# Designing a minibinder against a HigB family toxin

The target is a type II toxin-antitoxin system HigB family toxin from Rhizobium meliloti.

Target sequence: MEQLAERSSQGTAEAAMMEWYTTASKASWSNFCELKKTFNSADIVAGNKVIFDVGGNKYRIVGLVAFRSKRIFVLFVGTHAQYDAIDVKDL

Starting binder: SSSEILRDLGFIILNAGFLPLAIALEKGESVEKVEKIKEKAKEEGEKELKEYEKEEGEEEGKKIEKKWTKAYKRYLKAVEEYKKAKSQ

Computed backbone of the complex, before any changes:
Amino acid sequence: MEQLAERSSQGTAEAAMMEWYTTASKASWSNFCELKKTFNSADIVAGNKVIFDVGGNKYRIVGLVAFRSKRIFVLFVGTHAQYDAIDVKDL
Amino acid sequence: SSSEILRDLGFIILNAGFLPLAIALEKGESVEKVEKIKEKAKEEGEKELKEYEKEEGEEEGKKIEKKWTKAYKRYLKAVEEYKKAKSQ
């Protein structure tokens, strides 16, 4: 049971990252409120840094989001534990 | 018409090559595979920086290059620590 769950979780990591990438690549968000409707668990912090939960809260992506130019610059990606160990202000 | 087209195109994701690197490190993949993913992410990121500077100007390009350099250095350190752990 646990081995099967772990293999399934590990096998979906790339799919979850690709889903995040594809969803954002097609999005037409003008502001964070619209983004949060697509990514309900996203948070925004100072400097237009948005924290995304990916893969069932397994990974954190921190992106610098430029709504006017429609760009996301990936600043950080790691596990939620790795994210808890960094300071977002230093990104 | 070009501003309408841009509004409909969605977001351009920069520096996304480190997404597969984070997965490879977490999965415990071979050092050889991790190094290849890191090198590809670096190459793609450098190309993206040049394109960004061309489109957004030198000042914006320098600002984003500084952030790219910080991110890359963090992943370099992570890969070196990973290699040390694997070589025991």

All structures and binding effects described here come from computation, not measurement.

## Trial 1: I12Y

Binder I12 lies in a strand whose backbone hydrogen-bonds to the backbone of target K70 and I72. With tyrosine there, predicted binding is essentially unchanged. Y12 keeps the same bonds, probably because this strand pairing asks little of the side chain. The starting binder remains the working design.

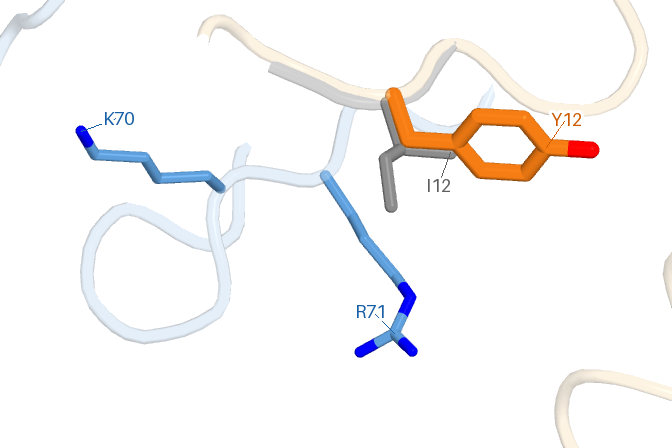
I12Y near target K70 and R71, with the old side chain gray, the new one orange and target residues blue. Only one of the repeated predictions is pictured each time, with dashes for its possible hydrogen bonds; the text goes by what most predictions agree on, which may be fewer bonds.

## Trial 2: F11Y/Y75R

The binder's loop residue F11 rests against target A27, W29, F67 and K70 to I72, with backbone bonds to A24 and S25. Binder Y75, in the fourth helix, packs on target V77 and bonds to its backbone. The model finds this pair about as likely to bind as the working design, and it is not kept.

Y11 loses the contact with target F67 and the bond to A24, but gains a bond to the W29 backbone. R75 keeps only the hydrogen bond to target V77. The gains and losses may offset each other.

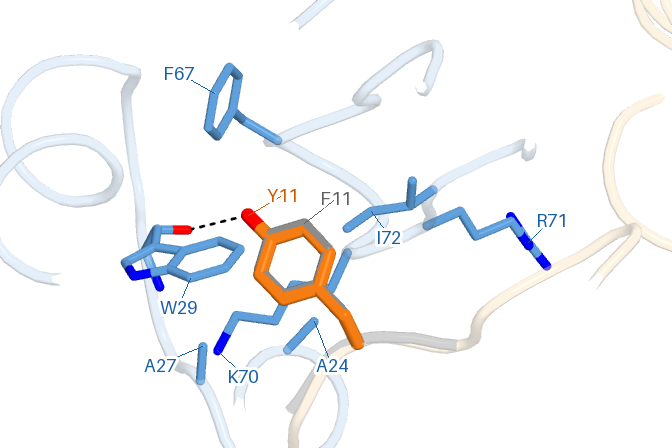
F11Y among target A27, W29, F67 and K70 to I72.

## Trial 3: L9S/N15V

Binder L9 is a loop residue with no lasting target contact. Binder N15, just past the strand, packs against target F73 and V74 and hydrogen-bonds to the V74 backbone. Predicted binding is sharply reduced, and both mutations are dropped.

S9 makes no stable contact either, while V15 retains target F73 but loses V74. A short, branched side chain may fit this turn poorly, though an effect of serine on the loop cannot be excluded.

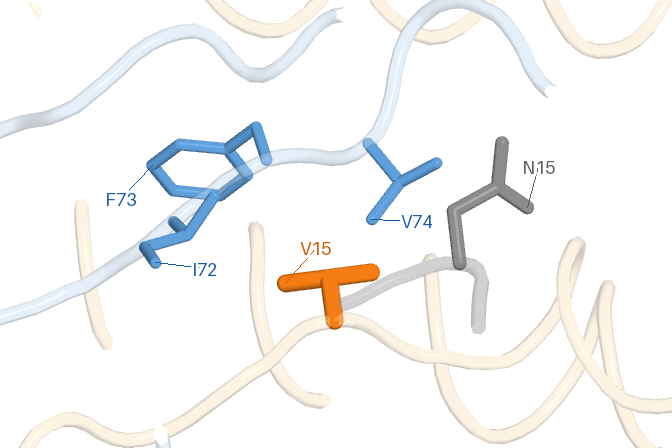
N15V beside target I72, F73 and V74.

## Trial 4: A22F

Binder A22, in the second helix, touches only target V77. Phenylalanine improves predicted binding, and A22F enters the working design.

The ring extends across target M17, Y59, V77, G78 and T79. It likely covers a largely nonpolar patch that alanine is too small to fill. The gain comes even though binder E26 loses its hydrogen bond to target Y59.

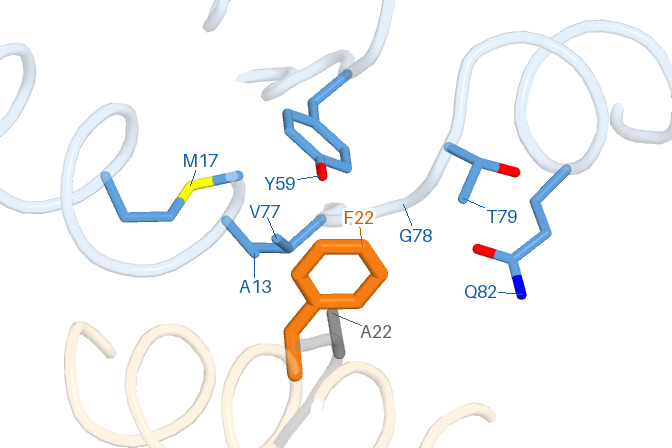
A22F with target M17, Y59, V77, G78 and T79.

## Trial 5: L14M/A71F

Binder L14, in the strand, lies against target R71 and F73 and pairs with the backbone of I72 and V74. Binder A71, in the fourth helix, only grazes target L75. Predicted binding holds level, so the working design stays as it is.

M14 reproduces the leucine's contacts, and F71 reaches target V74 and L75. Binder N15 and W68 lose their packing on target F73, however, so the added bulk may merely redistribute contact.

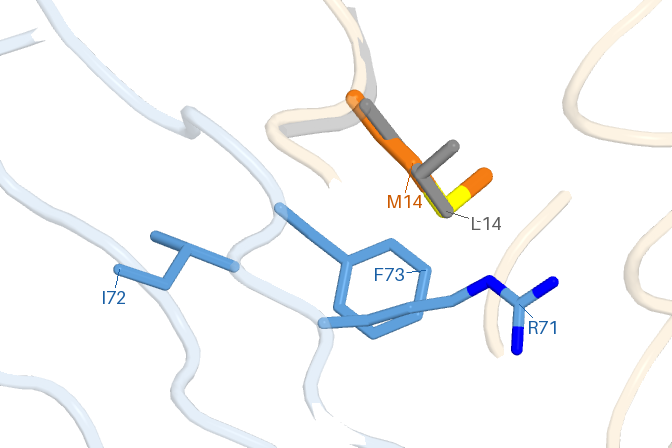
L14M next to target R71, I72 and F73.

## Trial 6: G10L/F11Y

The binder's loop residue G10 brushes target A24 to A27 and K70, while F11 occupies its site by target W29 and F67. The variant is no more likely to bind, by the model, and is set aside.

L10 leans on target K26. Y11 adds target S28 and a bond to the W29 backbone, but gives up F67 and the bonds to A24 and S25. This looks like an even exchange of loop contacts.

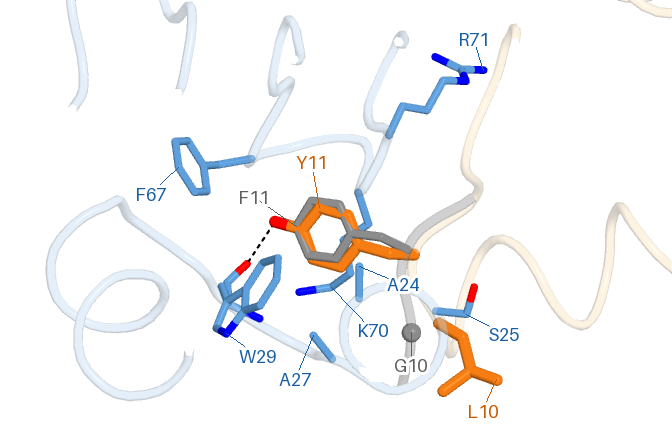
G10L/F11Y near target A24, S25, A27, W29 and F67.

## Trial 7: F22L/R74A

Binder F22 covers the patch from target M17 to T79, and binder R74, in the fourth helix, packs on target F76. The model rates this variant much less likely to bind, and it is discarded.

L22 keeps the ring's partners except target T79, whereas A74 has no lasting target contact. The long arginine side chain may be an important cover for target F76, but the two mutations are not separated here.

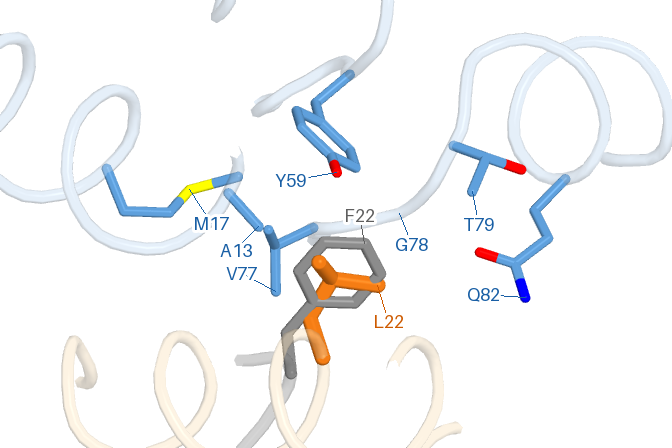
F22L against target M17, Y59, V77, G78 and T79.

## Trial 8: F11Y/F22V

Binder F11 sits by target W29 and F67, and binder F22 spans target M17, Y59 and V77 to T79. Replacing both leaves predicted binding about the same, and neither change is kept.

Y11 again trades target F67 for a bond to the W29 backbone. V22 loses target M17 and T79 but holds Y59, V77 and G78, which may be the part of the patch that matters most. That tolerance points toward R74A in trial 7, although Y11 could be compensating here.

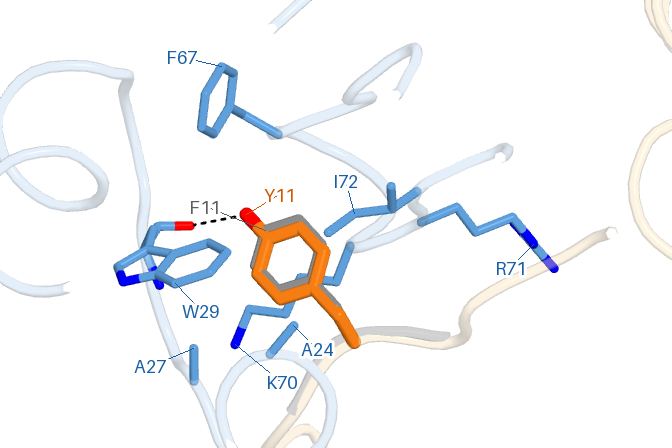
F11Y beside target A27, W29, F67 and R71.

## Trial 9: F11D/E26N

Binder F11 supplies the loop's aromatic packing around target W29, and binder E26, in the second helix, touches target A13. Predicted binding shows no clear change, and the working design stands.

The binder shifts on the target. D11 keeps only a backbone bond to target A27, and N26 hardly reaches A13. Binder I12 gives up its strand bonds to target K70 and I72 and settles on A27, S28 and W29, perhaps standing in for the missing ring.

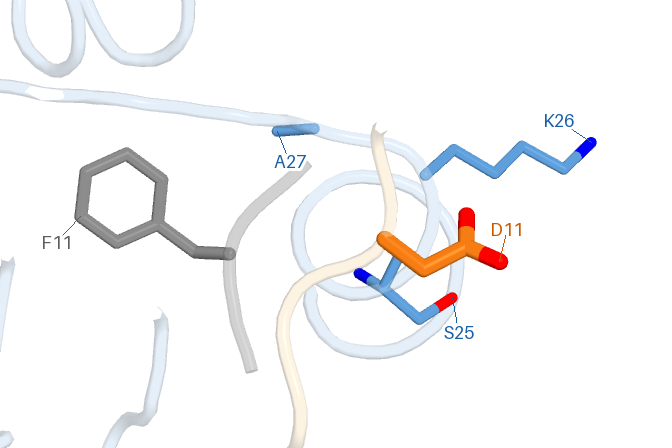
F11D near target S25, K26 and A27, with the old binder laid onto the new pose.

## Trial 10: L9M/K70Y

Binder L9 makes only glancing contact with target A27 and K70. The binder's own K70, in the fourth helix, hydrogen-bonds to the backbone of target D90. The model sees no real difference in binding, so the pair is not adopted.

M9 stays at the margin, and Y70 packs against target D90 and L91. At this end of the target chain, packing and a hydrogen bond may be of similar worth.

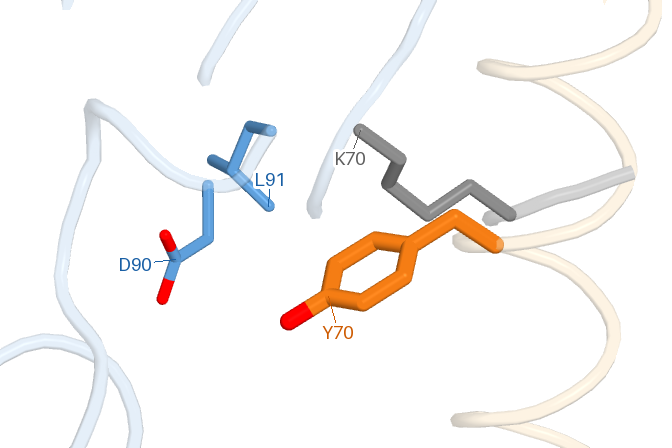
Binder K70Y with target D90 and L91.

## Trial 11: G10F/F11M

Binder G10 skims the target's A24 to A27 stretch, next to where binder F11 meets target W29 and F67. Predicted binding is neither improved nor reduced, and the working design is retained.

F10 lies on target K26, and M11 keeps most of the ring's packing, though not F67. Binder R7 and L9 gain backbone hydrogen bonds to target S28. A flexible nonpolar side chain appears adequate at position 11.

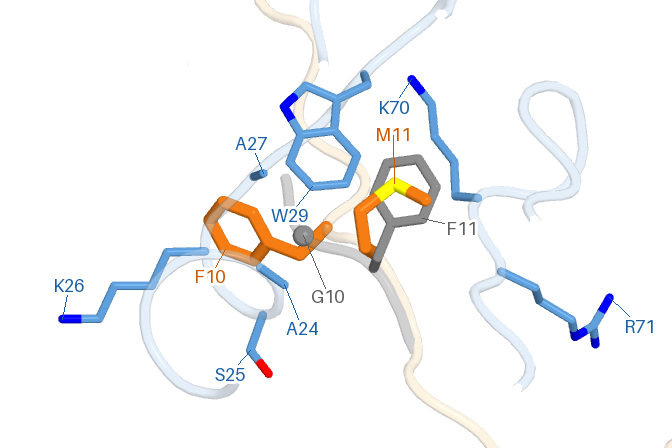
G10F/F11M among target S25, K26, A27, W29 and R71.

## Trial 12: P20N

Binder P20, in the second helix, has no persistent contact with the target. Asparagine leaves predicted binding effectively unchanged and is not carried forward. N20 also stays out of the interface, which probably explains why the swap matters so little.

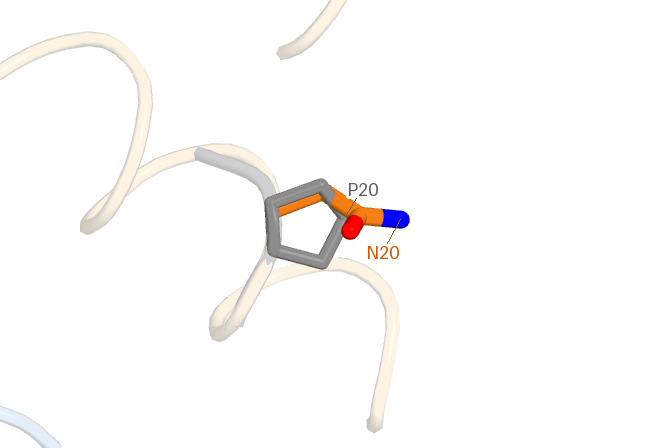
P20N, with no target residue close enough to be drawn.

## Trial 13: F18Y/A71G

Binder F18, in the second helix, is barely in reach of target V77, and binder A71 is similarly marginal to target L75. By the model, the variant is about equally likely to bind, and it is left behind.

Y18 gains no partner for its hydroxyl on the target, and G71 has no stable contact. Neither position seems to carry much of the interface in this design.

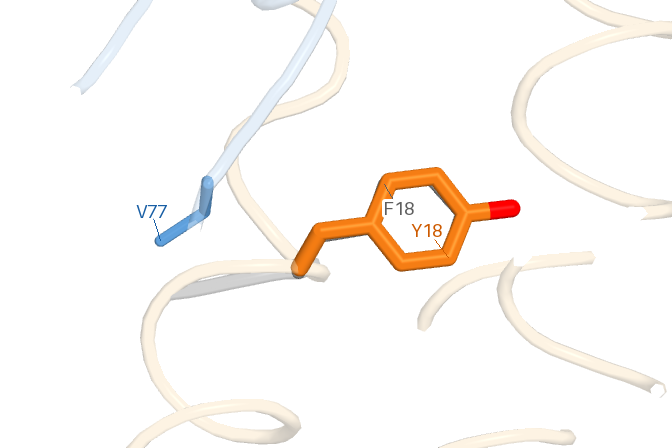
F18Y near target V77.

## Trial 14: K67I/Y75V

In the fourth helix, binder K67 packs on target L75 and bonds to the L91 backbone, but lies near the like-charged target K49. Binder Y75 packs on and bonds to target V77. Predicted binding stays much as it was, and so does the working design.

I67 keeps target L75 while shedding both the hydrogen bond and the charge conflict, and V75 falls out of contact. Relief of repulsion, with new packing of binder F18 on target V74, may balance the losses.

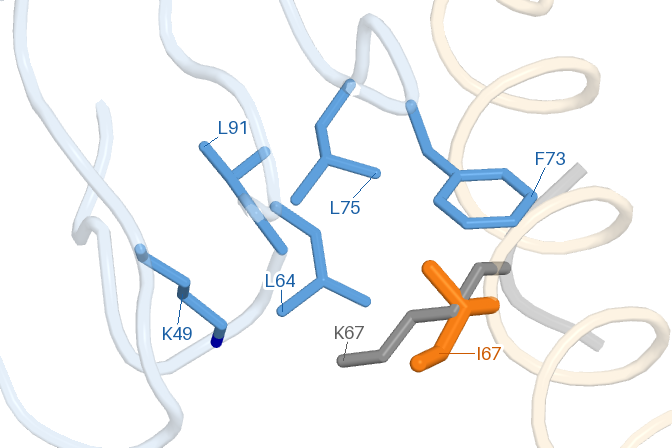
K67I among target K49, L64, F73, L75 and L91.

## Trial 15: L9K/N15F

Binder L9 lightly touches target A27 and K70. Binder N15 sits on target F73 and V74, hydrogen-bonding to the V74 backbone. This variant is more likely to bind, by the model, and both mutations join A22F in the working design.

K9 forms a backbone hydrogen bond with target K70. F15 loses the asparagine's bond but packs on both target F73 and V74, while binder F18 and Y52 gain contact with V74 and F73, respectively. Since V15 also lacked that bond, covering this nonpolar surface may matter more than bonding to it. Position 9 changes in both trials, so the credit cannot be assigned to either mutation alone.

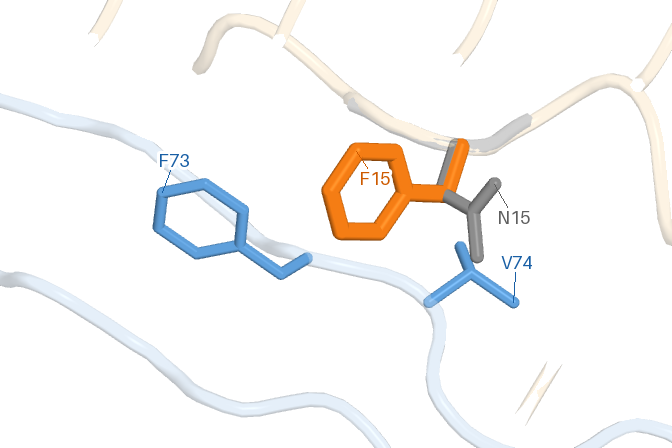
N15F against target F73 and V74.

## Trial 16: E56Q

Binder E56, in the third helix, packs against target R71 and forms a salt bridge with it. Removing the charge has no appreciable effect on predicted binding, and E56 is retained. Q56 only grazes target R71, but binder E55 still pairs with that arginine, which may make the second salt bridge dispensable.

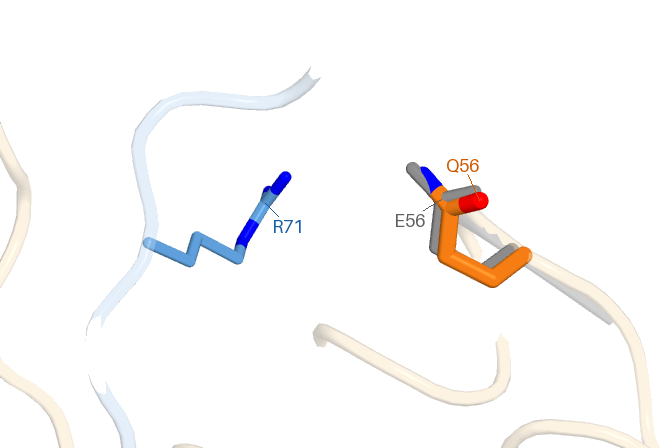
E56Q beside target R71.

## Trial 17: F11V

Binder F11 packs on target A27, W29, F67 and K70 to I72, with a backbone bond to S25. With valine, predicted binding is again about unchanged, and the working design keeps F11.

V11 still touches target W29, R71 and I72 and adds a backbone bond to A27. That appears enough to hold the loop without an aromatic ring.

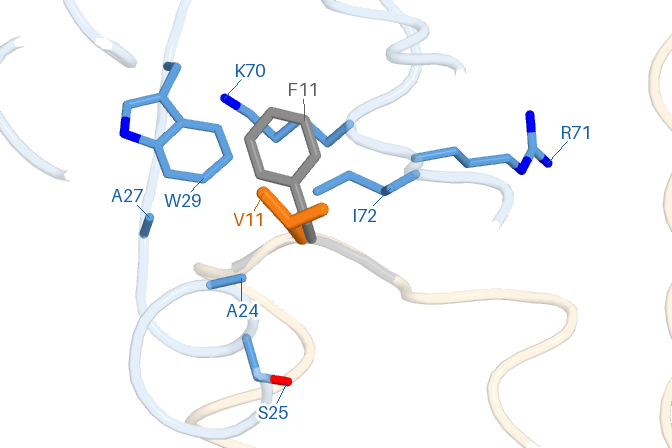
F11V among target S25, A27, W29, R71 and I72.

## The final design

The best design is the one from trial 15, carrying L9K/N15F/A22F. Its predicted binding is greatly improved over the start, and its interface is modelled with confidence.

Final binder: SSSEILRDKGFIILFAGFLPLFIALEKGESVEKVEKIKEKAKEEGEKELKEYEKEEGEEEGKKIEKKWTKAYKRYLKAVEEYKKAKSQ

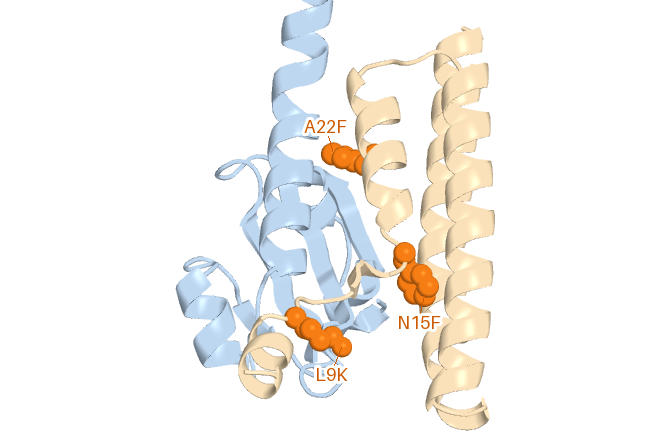
The final complex, with the target pale blue, the binder pale orange and the side chains that differ from the start as orange spheres.

## What this target wants from a binder

The predictions favor a short strand, binder residues 12 to 14, paired with the backbone of target K70, I72 and V74 and flanked by nonpolar packing. Binder I13 and L19 cover the target helix around W20 and Y21, although neither is varied here.

The clearest preference is at binder position 22, where phenylalanine does better than alanine over target Y59, V77 and G78; valine also holds up when paired with F11Y. The model likewise favors phenylalanine at position 15, on target F73 and V74, together with lysine at position 9. Binder R74 is worth keeping against target F76, as is an acidic residue near target R71.

Binder position 11 accepts several nonpolar or aromatic side chains, while aspartate there, with E26N, comes with a shifted pose and lost strand bonds. The substitutions tried at binder positions 10, 12, 14, 18, 20, 67, 70, 71 and 75 bring no predicted gain, though most are tested only in pairs. The combinations to avoid are L9S/N15V and F22L/R74A, both of which strip packing from the target's V74 to T79 stretch and sharply reduce predicted binding.